Engineer: What is the target?

Analyst: Part of a LysR family transcriptional regulator from Gammaproteobacteria. The site combines helical surfaces with a short strand and nearby loops. Every structure and binding effect here is inferred by computation, not observed.

Engineer: The target sequence is: MIQLHDVDLKLLRVFTTIVRCGGFSAAQAALNAGQSTISEQMTHLETRLGVKLCQRGRSGFRLTEQGVAIHEATLRLLSAVV

The starting nanobody, numbered sequentially along its chain, is: QVQLQESGGGLVQAGGSLRLSCAASGTISYILAAGWYRQAPGKEREFVATITGEINTNYADSVKGRFTISRDNAKNTVYLQMNSLKPEDTAVYYCAVSELSSARSESDFDYWGQGTQVTVSS

Predicted structure:
């Protein structure tokens, strides 16, 4: 069972925006934030969830298997919230 | 296992349009990146377009302004809208997808389709 707080919803929106835009750099305009802020928010979310969701590296942006699962679950959650 | 099937190719006169589709089937959970490549007879396969996420697109210079890559996640399908077609666009078109990684080169794609022929007559 997922225990959610208000900050978790904000951080989950950051994550889904990163995925929609295809990377951290590409998401800066949509989130109106710099990369260091976005990285801190992702680290905060990953700490809250206890799993790694994504990485930046030599191949660019990458999702983990848990990141795919969380992304799909989040899209369903956000579609139910007004 | 994931299988990709291209469709929508065919014969068209110069100046015409075609829309290619690439349907992914099997055990695919998500398409993070997709691309289109093409190969004319006797030539090396070349990059046409990529999309990462839903909005991060990239195009070869020879097709910019004429071709548009898009996707429909509900159908696990990737599209290539080809407008203002030229005889030079004649080739076999291949789709490719990556589940987890953005795609910076051909080697980053996990799955490839078998190709669909596009022939543009003058």
């Amino acid at each position: 069972m997922i225990q959610l707080h208000d900050v978790d919803l904000k951080l989950l929106r950051v994550f889904t925006t990163i995925v929609r835009c295809g990377g951290f750099s590409a998401a800066q305009a949509a989130l109106n934030a710099g990369q260091s802020t976005i990285s801190e928010q992702m680290t905060h979310l990953e700490t809250r969830l206890g799993v790694k969701l994504c990485q930046r590296g030599r191949s660019g942006f990458r999702l983990t298997e848990q990141g795919v699962a969380i992304h799909e679950a989040t899209l369903r959650l956000l579609s139910a919230v007004v | 296992q994931v299988q990709l099937q291209e469709s929508g190719g065919g014969l068209v006169q110069a100046g015409g349009s075609l829309r290619l589709s690439c349907a992914a089937s099997g055990t695919i959970s998500y398409i993070l990146a997709a691309g289109w490549y093409r190969q004319a007879p006797g030539k090396e396969r070349e990059f046409v377009a990529t999309i990462t996420g839903e909005i991060n697109t990239n195009y070869a210079d020879s097709v910019k302004g004429r071709f548009t890559i898009s996707r429909d996640n509900a159908k696990n399908t990737v599209y290539l809208q080809m407008n203002s077609l030229k005889p030079e666009d004649t080739a076999v078109y291949y789709c490719a997808v990556s589940e987890l990684s953005s795609a910076r080169s051909e080697s980053d794609f996990d799955y490839w389709g078998q190709g669909t022929q596009v022939t543009v007559s003058s």

How do they meet?

Analyst: In the nanobody's CDR1, Tyr30 and Leu32 cover a hydrophobic target patch including Val19, Phe61 and Leu63. CDR2 lies against the target's Arg20 to Gly22, and CDR3 pairs its backbone with the target strand at Phe61 and Leu63. Each mutant is compared with the parent, the best design so far.

Engineer: Would isoleucine 55 to valine, with serine 102 to asparagine, be a gain or a loss for binding?

Analyst: A predicted loss. Val55 still touches target Cys21, and Asn102 adds a hydrogen bond to target Gly22, but the binder's Leu100 stops packing against target Leu63. That lost packing may outweigh the new bond.

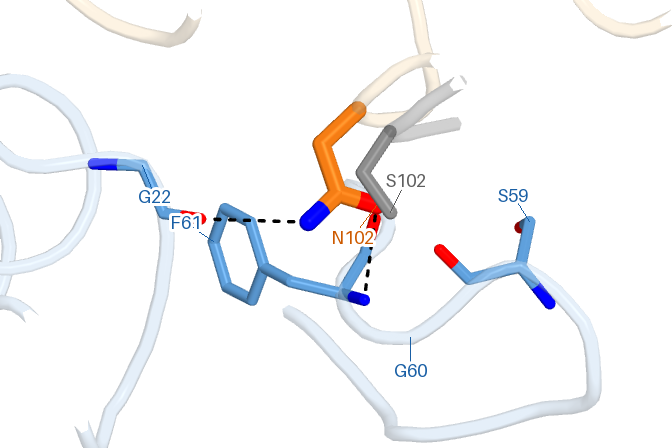
Serine 102 to asparagine near target Gly22 and Phe61, with the old side chain gray, the new one orange and the target blue. Here and below, any dashes link polar atoms that lie close in one sampled model; the discussion ignores those that don't recur across predictions.

Engineer: Is binding better after serine 29 to valine and threonine 52 to valine, or not?

Analyst: Better, by prediction, so this becomes the parent. Val29 only grazes target Val68, while Val52 keeps threonine's contact with target Gly22, where a nonpolar group may fit better. The binder's Tyr30, Ile55 and Asn56 gain contacts with target Val68, Arg20 and Cys21 respectively, though Leu32 leaves target Leu63.

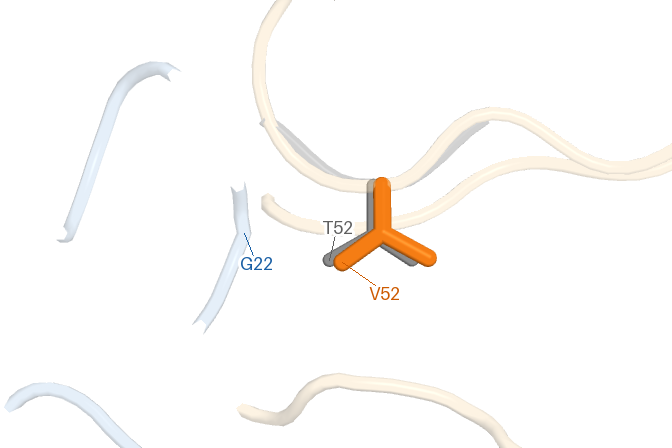
Threonine 52 to valine beside target Gly22.

Engineer: Do alanine 103 to threonine and arginine 104 to isoleucine improve complementarity?

Analyst: No, modelled binding worsens. Arg104 rested against target Ser59, but the shorter isoleucine finds no lasting contact, and Thr103 only brushes that serine. The binder's Ser102 also loses its hydrogen bond there.

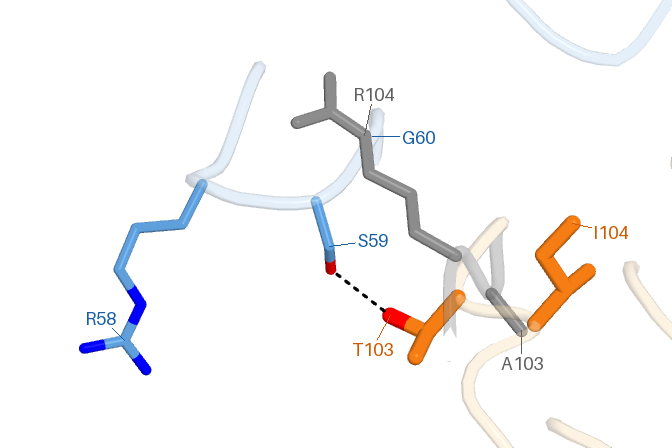
Arginine 104 to isoleucine and alanine 103 to threonine near target Arg58, Ser59 and Gly60.

Engineer: Gain or loss for tyrosine 30 to leucine, isoleucine 55 to alanine, serine 102 to alanine and arginine 104 to glutamate?

Analyst: A large predicted loss. Tyr30 spanned target Val19, Leu63 and Val68; leucine reaches only Val68. Ala55 gives up the grip on target Arg20 and Cys21, Ala102 lacks serine's hydrogen-bonding hydroxyl, and Glu104 merely skims the target. The damage may be cumulative.

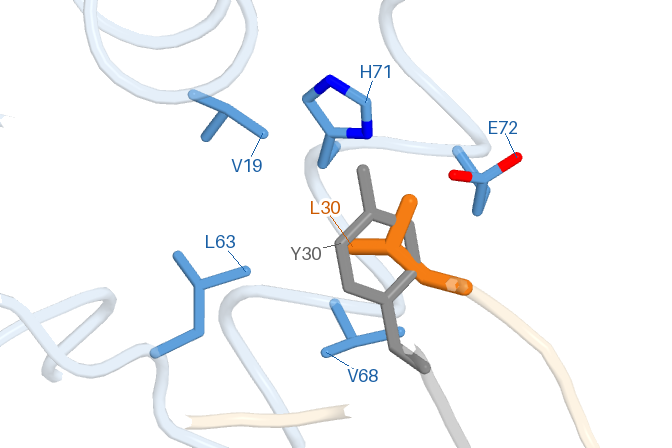
Tyrosine 30 to leucine among target Val19, Leu63 and Val68.

Engineer: Is binding better after glutamate 54 to leucine, isoleucine 55 to asparagine, asparagine 56 to leucine and leucine 100 to asparagine?

Analyst: It's predicted to be far worse, with no reliable placement of the nanobody. The old CDR2 residues held target Arg20 and Cys21, and Leu100 lay against target Arg62 and Leu63. Exchanging polar and nonpolar character may unsettle both regions.

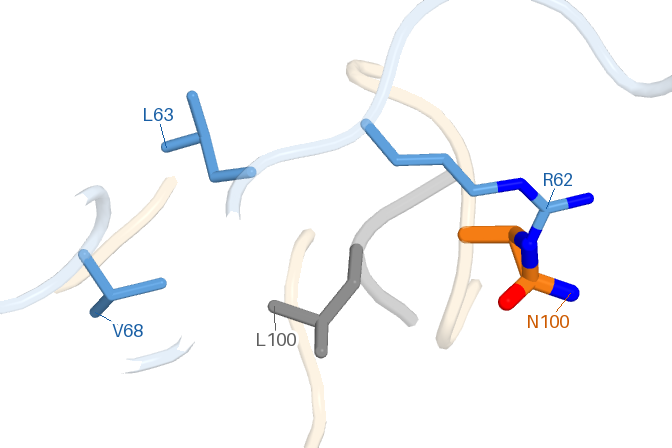
Leucine 100 to asparagine near target Arg62, Leu63 and Val68.

Engineer: Does the fit improve with isoleucine 55 to leucine, asparagine 56 to arginine, serine 101 to glycine and serine 102 to arginine?

Analyst: No, expected binding falls sharply, and the pose becomes uncertain. Asn56 and Ser102 hydrogen-bonded to the target backbone, jobs that long, charged arginines may do poorly.

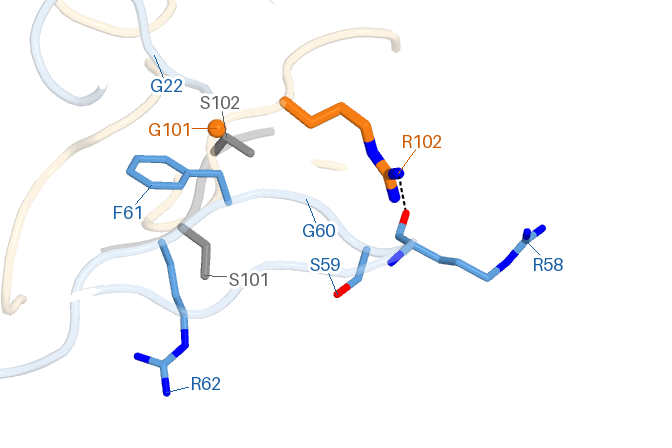
Serine 102 to arginine and serine 101 to glycine along target Arg58 to Arg62.

Engineer: Would tyrosine 30 to valine, glycine 53 to tyrosine, glutamate 54 to glutamine and isoleucine 55 to glutamine be a gain or a loss?

Analyst: A heavy computed loss, without a trustworthy complex. Valine probably cannot span Tyr30's hydrophobic patch, and a ring replacing Gly53 may crowd target Val19, Arg20 and Gly22.

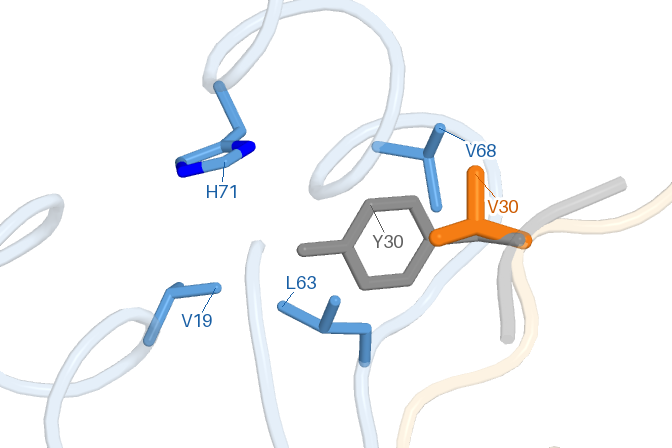
Tyrosine 30 to valine, overlaid on the parent's pose near target Val19, Leu63 and Val68.

Engineer: Is binding better after glycine 53 to glutamate and serine 101 to isoleucine?

Analyst: Much worse, in prediction, and no clear pose emerges. Both original residues were small and touched the target lightly, near its Gly22 and Phe61 respectively. Light contact need not mean spare room.

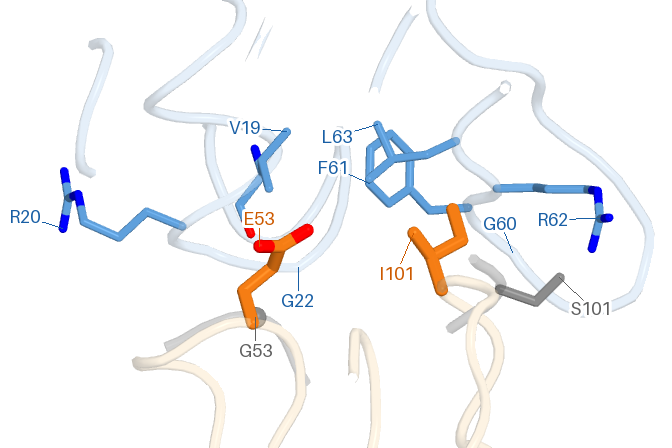
Serine 101 to isoleucine and glycine 53 to glutamate, overlaid on the parent's pose near target Gly22 and Phe61.

Engineer: Do leucine 32 to tyrosine, valine 52 to serine, serine 101 to arginine and arginine 104 to proline improve complementarity?

Analyst: No, modelled binding worsens greatly, leaving the docking unresolved. Leu32 and Val52 supplied nonpolar contact with target Phe61 and Gly22, which more polar replacements may spoil. Arg101 also brings positive charge near target Arg62.

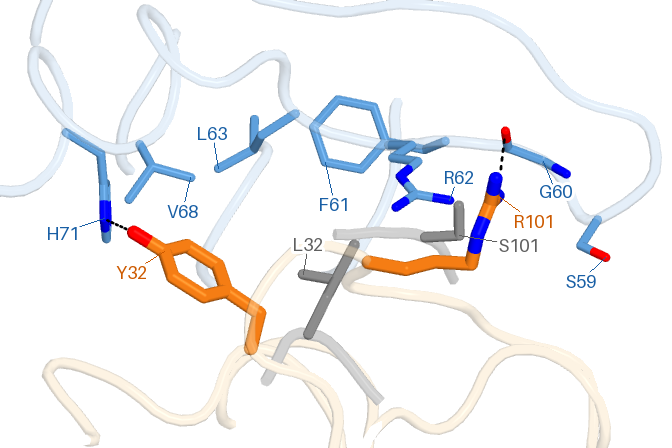
Leucine 32 to tyrosine and serine 101 to arginine near target Phe61, Arg62 and Leu63.

Engineer: Gain or loss for leucine 32 to isoleucine, leucine 100 to glycine and serine 102 to asparagine?

Analyst: A predicted gain, and the new parent. Ile32 keeps the contact with target Phe61, while CDR3 shifts register. Gly100 gives up leucine's hold on target Arg62 and Leu63, the binder's Ser101 now pairs with the backbone of target Ser59 and Phe61, and Asn102 moves along to bond with target Arg58 and Ser59. Contacts from binder Asn56 and Arg104 fade. Glycine's flexibility may permit the shift, which could explain why Asn102 fares differently this time.

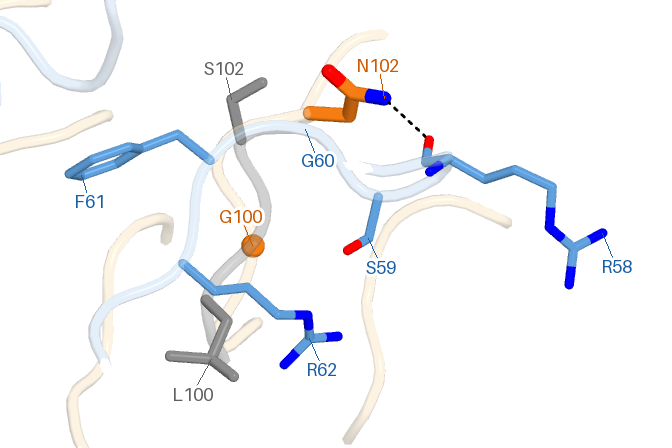
Serine 102 to asparagine and leucine 100 to glycine along target Arg58 to Arg62, with the old binder overlaid on the new pose.

Engineer: Is binding better after glycine 100 to leucine and asparagine 102 to threonine?

Analyst: Far worse, as computed, with no dependable pose. Leucine served in the earlier register but may obstruct this one, and threonine may miss Asn102's bond to the backbone of target Arg58.

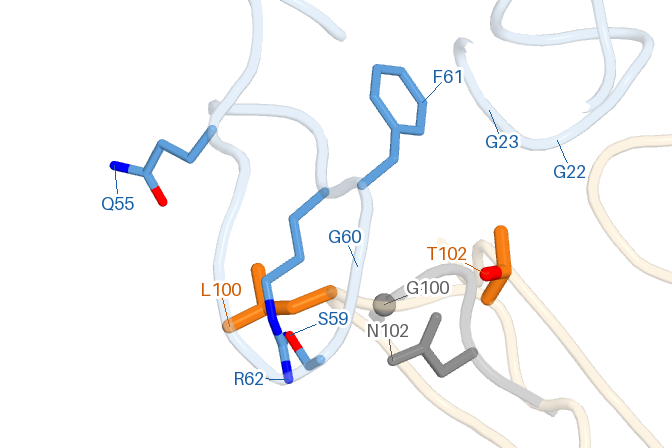
Asparagine 102 to threonine and glycine 100 to leucine, overlaid on the parent's pose near target Ser59 to Arg62.

Engineer: Does the fit improve with valine 52 to phenylalanine, glycine 53 to aspartate and serine 101 to glycine?

Analyst: No, predicted binding drops steeply, and the placement is unclear. Val52 and Gly53 sat by target Gly22, where added bulk may clash. Gly101 also removes the hydroxyl available to the backbone of target Phe61.

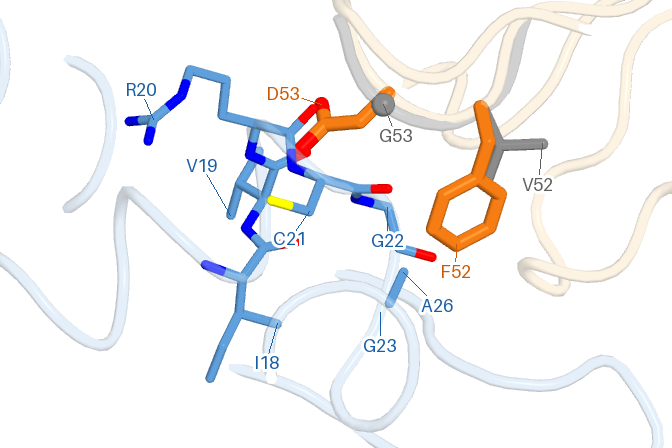
Valine 52 to phenylalanine and glycine 53 to aspartate, overlaid on the parent's pose near target Val19 to Gly22.

Engineer: Would asparagine 56 to arginine, glutamate 99 to aspartate and asparagine 102 to arginine be a gain or a loss?

Analyst: A large expected loss, with no convincing complex. The parent's Glu99 forms a salt bridge with target Arg62, which the shorter aspartate may struggle to reach. Arg102 may also be repelled by target Arg58.

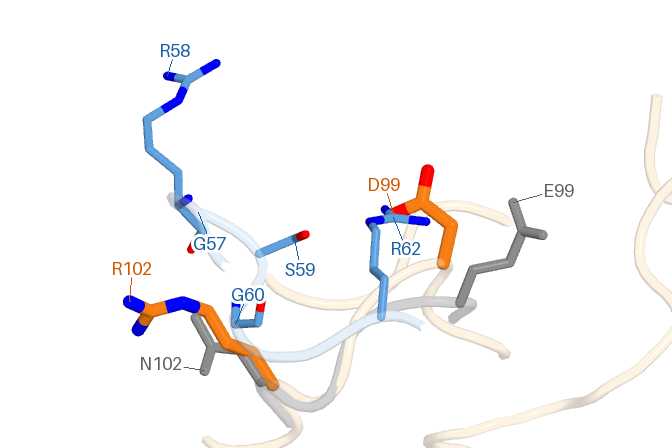
Asparagine 102 to arginine and glutamate 99 to aspartate, overlaid on the parent's pose near target Arg58, Ser59 and Arg62.

Engineer: Is binding better after valine 29 to tryptophan, tyrosine 30 to leucine and serine 101 to leucine?

Analyst: It's modelled as much worse, and the pose is unreliable. Val29 leaned against target Glu65, where tryptophan may be too large. Leu30 probably covers less of the hydrophobic patch, and Leu101 has no hydroxyl to offer target Phe61.

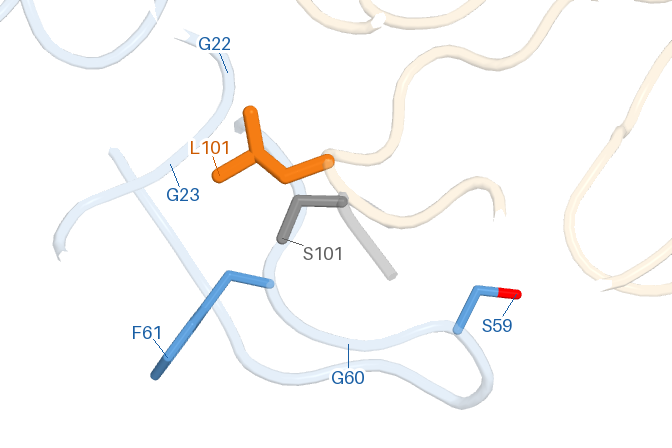
Serine 101 to leucine near target Gly22, Ser59 and Phe61.

Engineer: Do glycine 53 to glutamate, glutamate 99 to arginine and glycine 100 to histidine improve complementarity?

Analyst: No, computed binding is far weaker, without a settled pose. Arg99 puts a like charge where a salt bridge held target Arg62, and both glycines give way to side chains that may not fit.

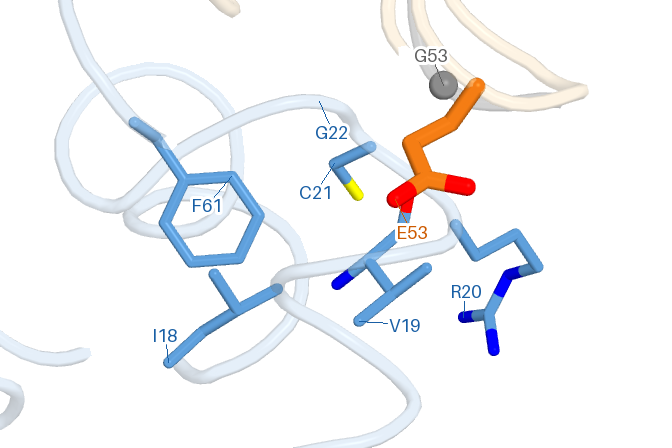
Glycine 53 to glutamate, overlaid on the parent's pose near target Val19 to Gly22.

Engineer: Gain or loss for isoleucine 28 to leucine, alanine 103 to valine, phenylalanine 109 to tryptophan and aspartate 110 to glutamate?

Analyst: A predicted gain, so this becomes the parent. None of the old residues touched the target consistently. Glu110, longer by one carbon, now forms a salt bridge with target Arg62. That is the likeliest cause, though the other swaps could help indirectly.

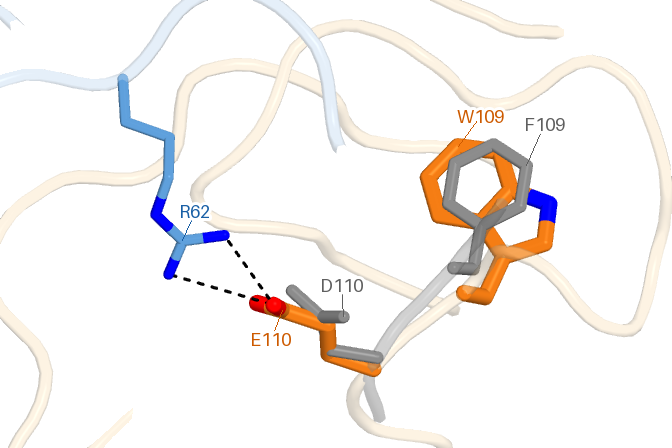
Aspartate 110 to glutamate and phenylalanine 109 to tryptophan, with target Arg62.

Engineer: Is binding better after valine 29 to threonine and serine 101 to methionine?

Analyst: It's predicted to be worse. Thr29 still meets target Glu65. Met101 keeps the backbone pairing and reaches target Ile18 and Gly22, but loses serine's side-chain bond to target Phe61. The binder's Ile32 shifts from Phe61 to target Val19, and Asn102 releases target Arg58. The added packing apparently doesn't compensate.

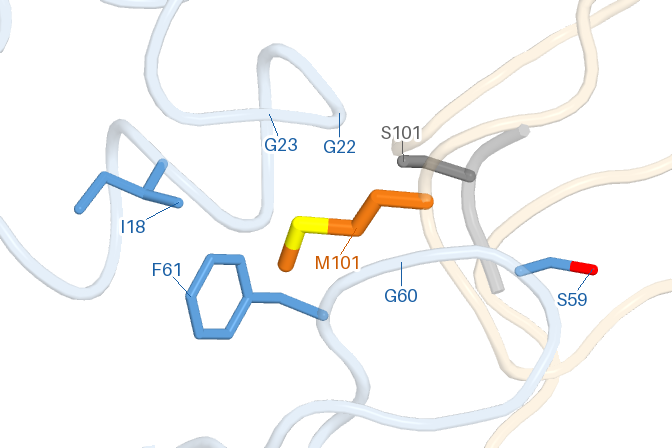
Serine 101 to methionine near target Ile18, Gly22 and Phe61.

Engineer: Does the fit improve with isoleucine 32 to tyrosine and glycine 100 to alanine?

Analyst: No, modelled binding worsens markedly, and the arrangement is uncertain. Tyrosine may be too bulky where Ile32 met target Phe61, or even a methyl at binder position 100 may disturb the loop.

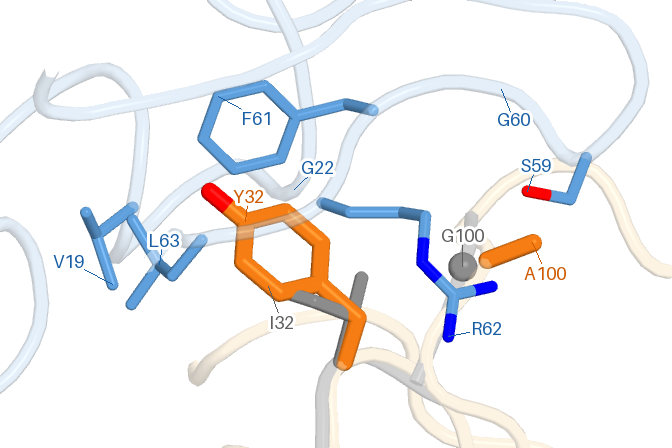
Isoleucine 32 to tyrosine and glycine 100 to alanine, overlaid on the parent's pose near target Val19, Phe61 and Arg62.

Engineer: Which design is best overall?

Analyst: The parent that introduced Glu110. It is predicted to bind far better than the start, with a confidently modelled interface.

Its sequence is: QVQLQESGGGLVQAGGSLRLSCAASGTLVYIIAAGWYRQAPGKEREFVATIVGEINTNYADSVKGRFTISRDNAKNTVYLQMNSLKPEDTAVYYCAVSEGSNVRSESDWEYWGQGTQVTVSS

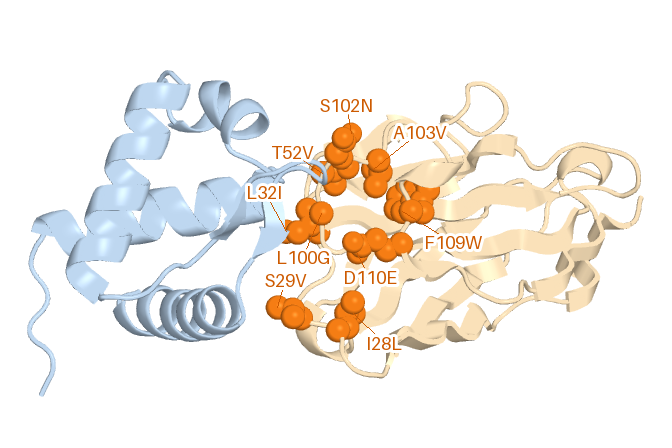
The final complex, with the target pale blue, the binder pale orange and side chains that differ from the start as orange spheres.

Engineer: What does this target want from a binder?

Analyst: The swaps came in groups, so individual preferences are inferred. The predictions favor a broad ring at binder position 30 over target Val19, Leu63 and Val68, and a branched aliphatic residue at 32 against target Phe61. In CDR2 they favor Val52, Gly53 and Ile55 against target Arg20 to Gly22, with the backbone at 54 and 55 bonded to Arg20. In CDR3 they favor a flexible Gly100, small polar Ser101 and Asn102 along the target backbone from Arg58 to Phe61, and glutamates at 99 and 110 for target Arg62. They argue against shrinking Tyr30, putting tyrosine at 32, enlarging Gly53, Gly100 or Ser101, and adding positive charge near the target's arginines.